# Mutating a nanobody against an Oleiphilus HPt domain-containing protein

The target is an HPt domain-containing protein from unclassified Oleiphilus.

Target sequence, possibly a single domain: MSDQTSESQCIDMDKLTETFMNNMDIVKQVLSSFKGSFVTFEEEFLNAQQQGDTELMSRLAHGLKGSAGNIRASSLSAKAADLQHKIDLGEAPGLLAEEVISGLAALICEIDAVTTG

Starting nanobody, numbered sequentially along the chain: QVQLQESGGGLVQAGGSLRLSCTASGRTDLIYAMGWFRQAPGKDREFVAAIEWSGGRTDNAGSVKGRFTISRDNAKNTVYLQMNSLKPEDTAVYYCAAAVMQLGPGNYVYVYWGQGTQVTVSS

This is the structural model for those sequences.
Amino acid sequence: MSDQTSESQCIDMDKLTETFMNNMDIVKQVLSSFKGSFVTFEEEFLNAQQQGDTELMSRLAHGLKGSAGNIRASSLSAKAADLQHKIDLGEAPGLLAEEVISGLAALICEIDAVTTG
Amino acid sequence: QVQLQESGGGLVQAGGSLRLSCTASGRTDLIYAMGWFRQAPGKDREFVAAIEWSGGRTDNAGSVKGRFTISRDNAKNTVYLQMNSLKPEDTAVYYCAAAVMQLGPGNYVYVYWGQGTQVTVSS
């Protein structure tokens, strides 16, 4: 309720916490693991794009889709799915890549607040 | 919660074999994969092998490839580590661990741990 912006952009913390039976230590471990896996996503994706490696771009988007979904970040998961689909059709990622990268940055900030607060 | 119980450790001569077991109980529906880790005295804990709960995909550390085999029996909620051609450097406490999700290739989130079982390989 008091954190409207975080709920609209990032993690459904109620669902994530319920998944692990309200064990916040596990929730924090899961979120920290996500951050560690995806802190380099932007660099990897942009490098793949610069090299024309569309297969790697698709795999990176696919991984983000699945992992964001697993931590109940459904908006980012859906955008990553759209990004993957666009790449698989042979289209340039365009603004959608920027939206995914920006959404991931916001998600990582929310994870930092939850895991350090 | 998930509880993990290891068994099968012991003393064996170099060149011998042991089979470790790990049985999971409790909320086993939370388990995505099971793994084995080991820690020798004075050293960091290291990955040994993992098996996905569904589908049975396995990974082995390079140091044990060809000598150790991980397998599972879903009906018993049990994973096994068959250790062949044992060497003194395999001496360690072996820990079973359960992962609750995968975040990428080879990147599992292990949150439940057994208490460990001692394996000692004598010369």

All structures and outcomes here are computed predictions that have not been checked by measurement.

## Step 1: R27L

Binder R27, in CDR1, rests against target M21. R27L is predicted to be an affinity-enhancing change. Leucine keeps the same partner, and a compact hydrocarbon side chain probably suits the nonpolar methionine better than a flexible, charged arginine does. R27L enters the parent sequence, the best design so far and the basis for the next mutation.

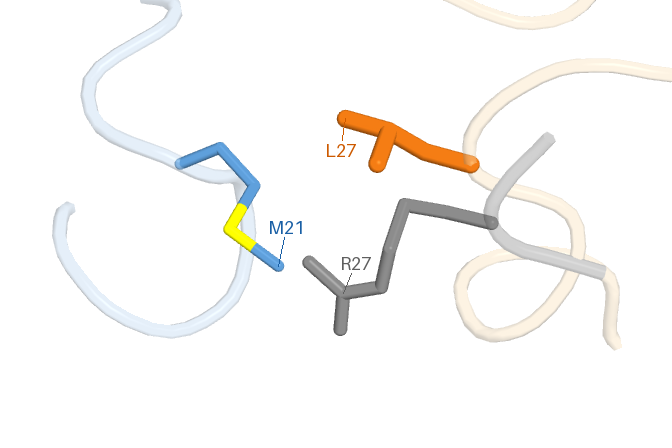
R27L beside target M21, with the old side chain gray, the new one orange and the target blue. Throughout, dashed lines are the polar contacts of just the one model drawn; the text goes by what most predictions agree on, which may be fewer bonds.

## Step 2: Q102S

Binder Q102, in CDR3, makes a backbone hydrogen bond with target N70. The prediction for Q102S is that binding is up. The same bond persists with serine, so the contacts don't explain the gain, though a shorter side chain may suit the loop's bound shape. Q102S is carried forward.

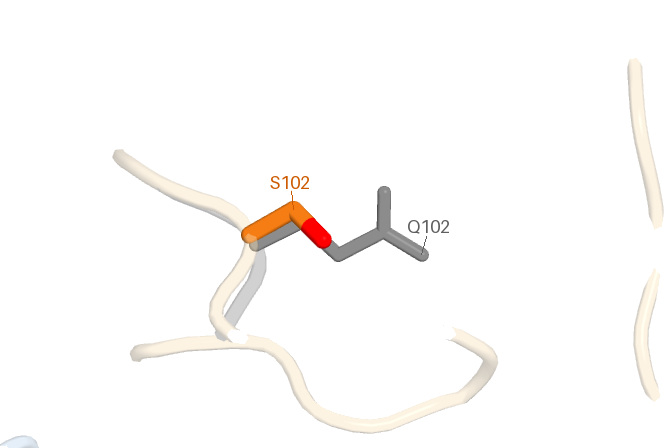
Q102S, with no target residue near enough to be drawn.

## Step 3: V111A

Binder V111, further along CDR3, leans on target Q29. Given V111A, modelled binding stays about level. Alanine touches target I26 instead, and binder Y110 gains a backbone hydrogen bond to Q29. These new contacts may offset the lost one. The parent sequence keeps valine.

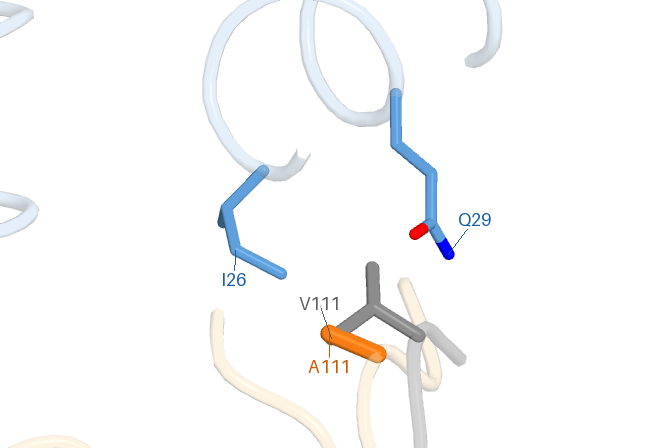
V111A with target I26 and Q29.

## Step 4: G104V

Binder G104, in CDR3, has no lasting contact with the target. The thing to know about G104V is that it is predicted to weaken the interaction. Valine does reach target G63, but the loop may depend on glycine's small size or backbone freedom more than it benefits from the contact. Glycine stays.

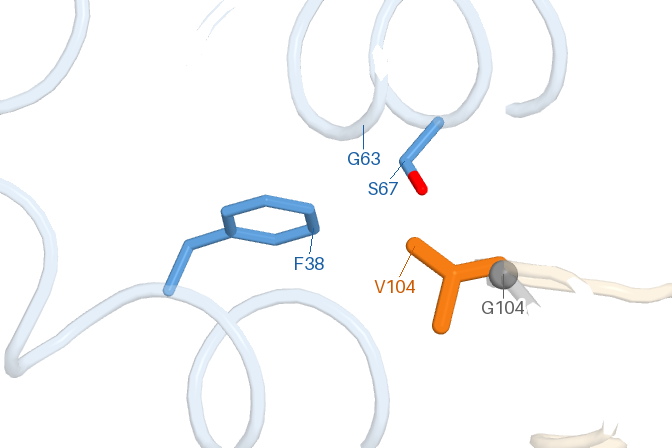
G104V with target F38, G63 and S67.

## Step 5: V109A

Binder V109, in CDR3, sits against V30 and S33 on a target helix. The V109A change decreases predicted affinity. Alanine only grazes those residues, which suggests that valine's methyl groups are needed to fill the space between loop and helix. The mutation is dropped.

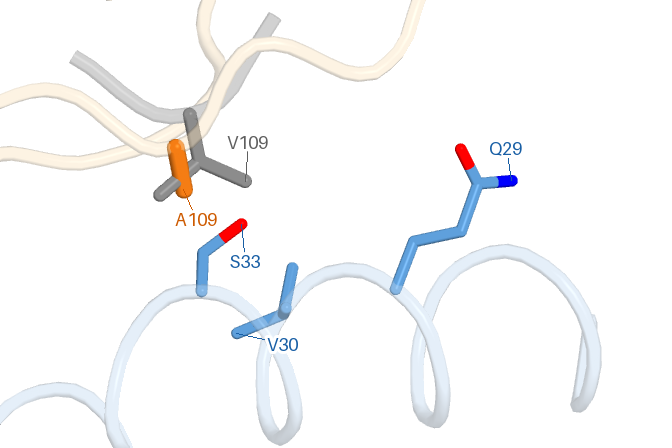
V109A with target Q29, V30 and S33.

## Step 6: M101F

In the parent sequence, CDR3 residue M101 nestles among target F20, V30, N70 and I71. M101F is computed to be a strongly affinity-reducing change. Phenylalanine still meets F20, V30 and N70 but loses I71. Both side chains are hydrophobic, so the likely issue is shape: methionine can bend into a recess that a rigid ring fits poorly. Methionine stays.

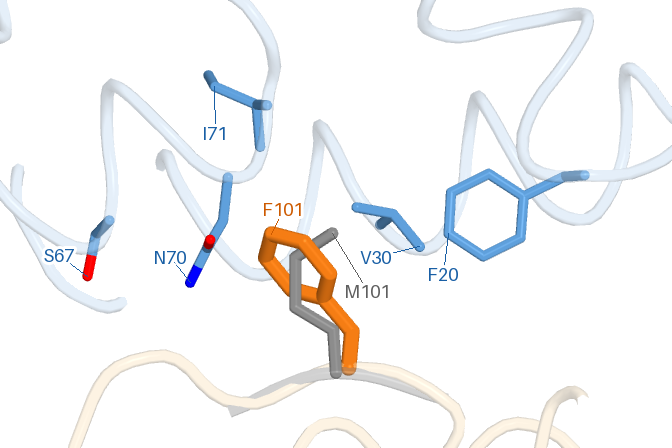
M101F among target F20, V30, S67, N70 and I71.

## Step 7: M101G

M101G removes the binder side chain that touches target F20, V30, N70 and I71. Here the call is that predicted binding is sharply down. The model finds no reliable placement for this variant, so there are no new contacts to read. Losing methionine's hydrophobic bulk plausibly removes an anchor, and glycine may also loosen the loop. The parent sequence is unchanged.

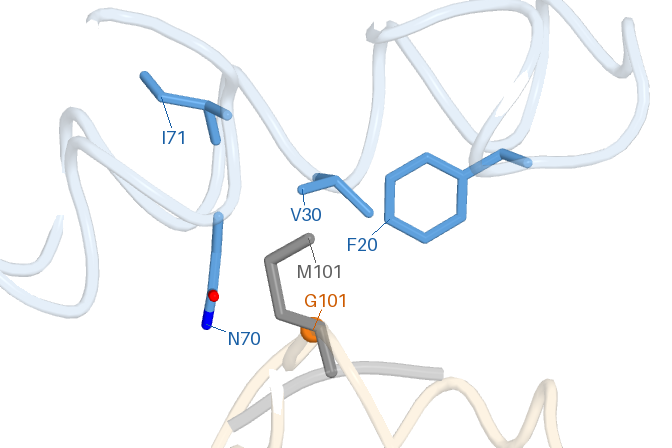
M101G with target F20, V30, N70 and I71.

## Step 8: N107L

Binder N107, in CDR3, hydrogen-bonds to target S37. With N107L, predicted binding drops steeply. Leucine is similar in size, but its side chain cannot hydrogen-bond and only brushes S37. The serine hydroxyl seems to favor a polar partner, and N107 is retained.

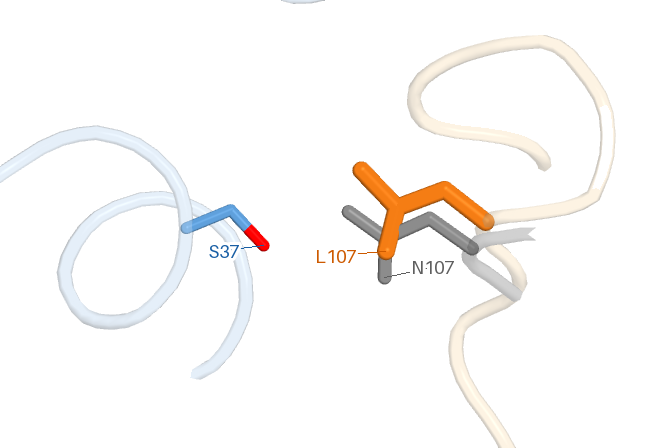
N107L beside target S37.

## Step 9: V111N

V111N puts an amide where the binder's valine meets target Q29. It is predicted to weaken the interaction greatly, and no trustworthy bound arrangement emerges. Since alanine is tolerated here, losing valine's bulk is an unlikely cause. More probably, asparagine is costly to strip of water near the target's nonpolar I26 and V30. Valine stays.

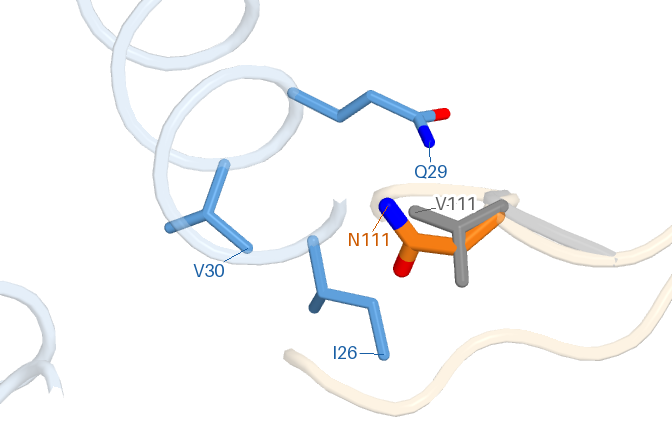
V111N laid onto the parent sequence's pose, with target I26, Q29 and V30.

## Step 10: V111F

V111F replaces the same binder valine, next to target Q29, with an aromatic ring. The change greatly decreases predicted affinity. Phenylalanine spreads across target I26, Q29 and V30, so broader contact is no guarantee of a better fit. The ring may be too bulky to let the rest of CDR3 settle, and it is not kept.

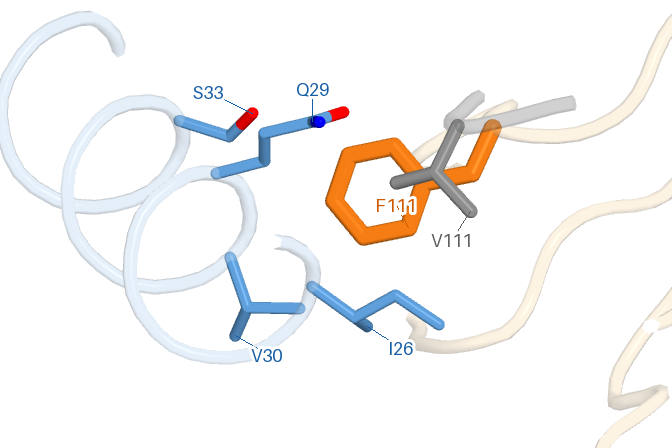
V111F with target I26, Q29, V30 and S33.

## Step 11: V109T

V109T swaps a methyl for a hydroxyl on the binder side chain facing target V30 and S33. In the model, this is a strongly affinity-reducing change. Threonine preserves those contacts and even adds a hydrogen bond to S33. That bond apparently fails to repay the cost of burying a polar group beside V30. The parent sequence keeps V109.

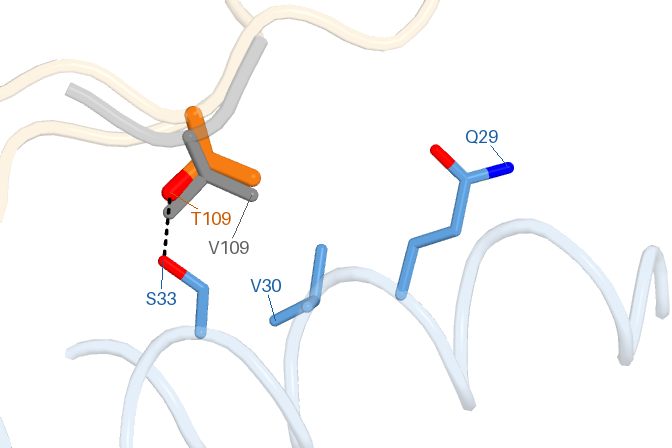
V109T with target Q29, V30 and S33.

## Step 12: G104Y

G104Y adds a large aromatic side chain at the binder glycine that has no stable target partner. The computed result is that binding is down. Tyrosine reaches target F38 and binder V100 picks up target I26, but the hydrogen bond from binder N107 to target S37 disappears. As with valine, a side chain here may disturb the loop's preferred shape. Glycine is retained.

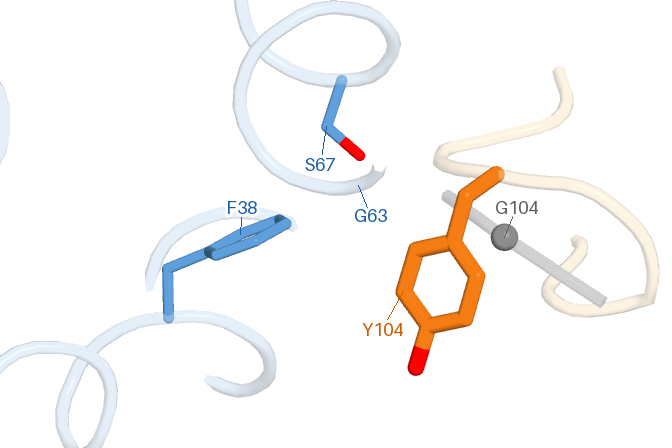
G104Y with target F38, G63 and S67.

## Step 13: L103F

Binder L103, in CDR3, lies against target S33 and F34 and makes a backbone hydrogen bond with target S67. Given L103F, predicted binding rises. Phenylalanine keeps S33 and F34, presses against S67 in place of the hydrogen bond, and extends to target F38 and I71. The ring probably fills an aromatic, hydrophobic pocket that leucine only partly occupies. L103F joins R27L + Q102S in the parent sequence.

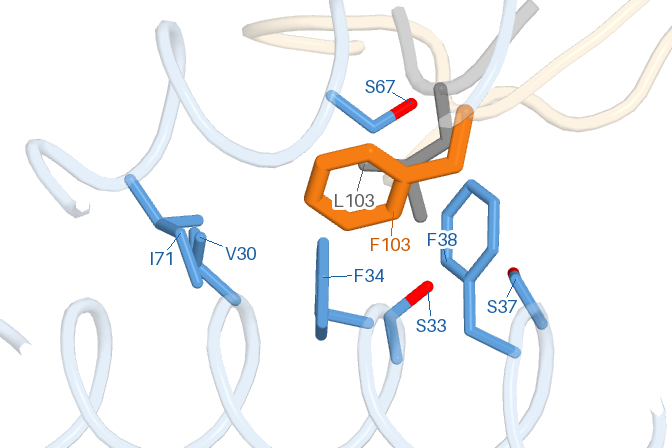
L103F among target S33, F34, F38, S67 and I71.

## Step 14: V100I

Binder V100, in CDR3, touches target F20. V100I is expected to weaken the interaction severely. Isoleucine also touches F20, so the contacts leave the loss unexplained. One possibility is that the site is too snug for an extra carbon. Valine stays.

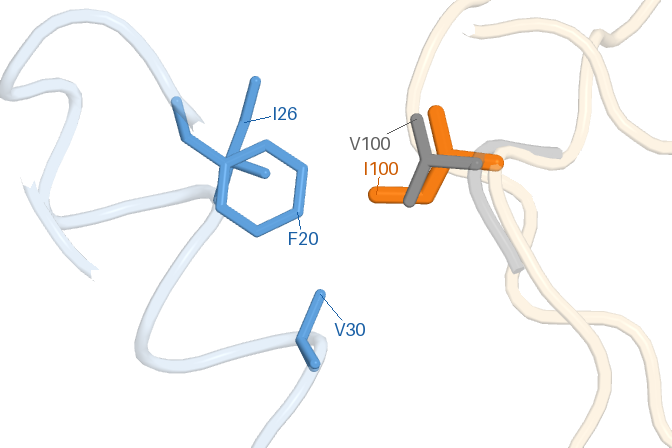
V100I with target F20, I26 and V30.

## Step 15: V109L

V109L lengthens the binder side chain resting on target V30 and S33 while keeping it nonpolar. The change sharply decreases modelled affinity, although leucine has the same partners. Together with the alanine and threonine results, this suggests a site that selects for valine's size and shape as well as its hydrophobicity. The mutation is discarded.

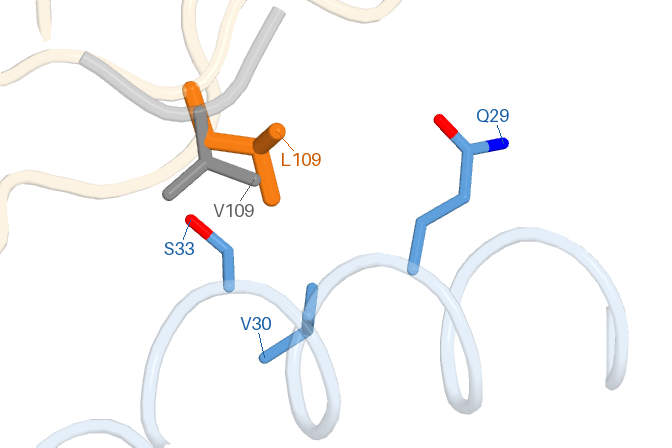
V109L with target Q29, V30 and S33.

## Step 16: Y110S

Binder Y110, in CDR3, makes only glancing contact with target Q29. Y110S is predicted to be a severely affinity-reducing change, and the model cannot place the variant with confidence. So light a contact doesn't account for the loss. The tyrosine ring may instead brace CDR3 and position its neighbors. Y110 is retained.

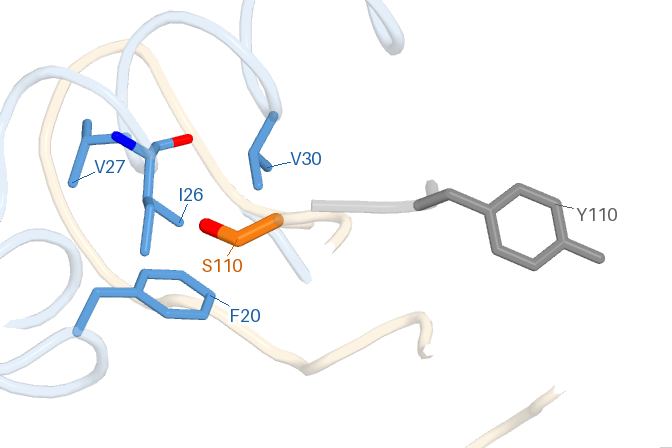
Y110S laid onto the parent sequence's pose, with target F20, I26, V27 and V30.

## Step 17: F103V

Binder F103 contacts target S33, F34, F38, S67 and I71. The call for F103V is that predicted binding is far down. Valine touches only target S33 and S37, with a backbone hydrogen bond to the latter.

Elsewhere, binder M101 trades target F20 for I71, binder N107 loses its bond to S37, and binder V111 leaves target Q29. Underfilling the pocket seems to shift the whole loop. Phenylalanine stays.

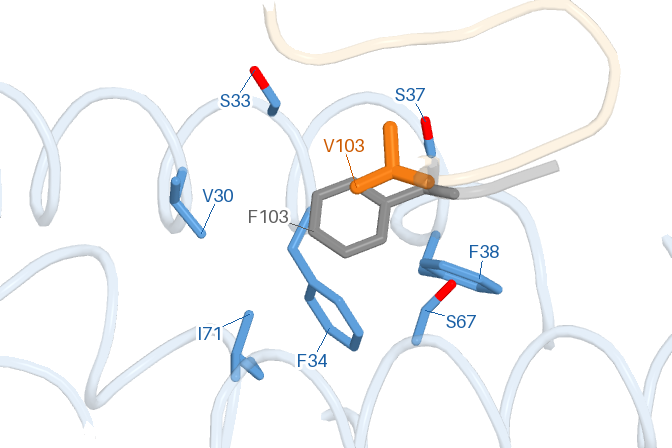
F103V among target S33, F34, S37, F38, S67 and I71.

## What this target wants from a binder

The best design overall is R27L + Q102S + L103F, which is predicted to bind far better than the starting nanobody.

Final sequence: QVQLQESGGGLVQAGGSLRLSCTASGLTDLIYAMGWFRQAPGKDREFVAAIEWSGGRTDNAGSVKGRFTISRDNAKNTVYLQMNSLKPEDTAVYYCAAAVMSFGPGNYVYVYWGQGTQVTVSS

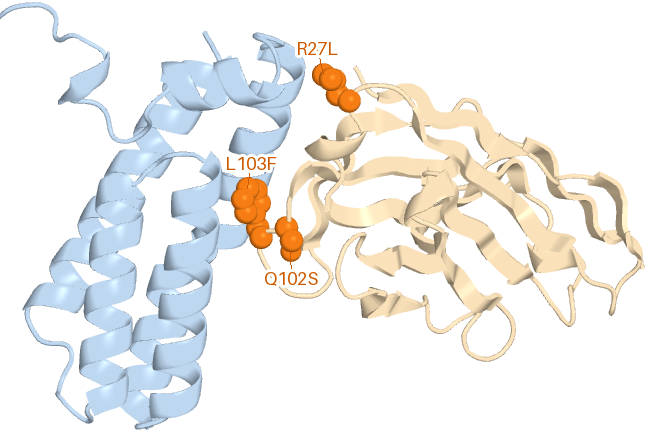
The final complex, with the target pale blue, the binder pale orange and the side chains changed by R27L + Q102S + L103F as orange spheres.

The predictions favor a largely hydrophobic CDR3 fitted closely to the target's helices. At its center, binder position 101 prefers a flexible methionine against target F20, V30 and N70. Position 103 does best with phenylalanine against target S33, F34, F38, S67 and I71, ahead of leucine and far ahead of valine.

Around those anchors, the model favors small nonpolar side chains: binder V100 on target F20, binder V109 on target V30 and S33, and valine or alanine at 111 near target Q29 and I26. Binder N107 supplies a polar partner for target S37. Binder Y112 rests on target I26, though no step tests it. Leucine is preferred to arginine at binder position 27, and serine to glutamine at 102.

The predictions argue against enlarging binder positions 100, 109 or 111, making 109 or 111 polar, shrinking 109, or putting leucine at 107. They also disfavor replacing M101 with phenylalanine or glycine. Binder G104 and Y110 look best left alone despite their minimal target contact, probably because they maintain the loop's shape.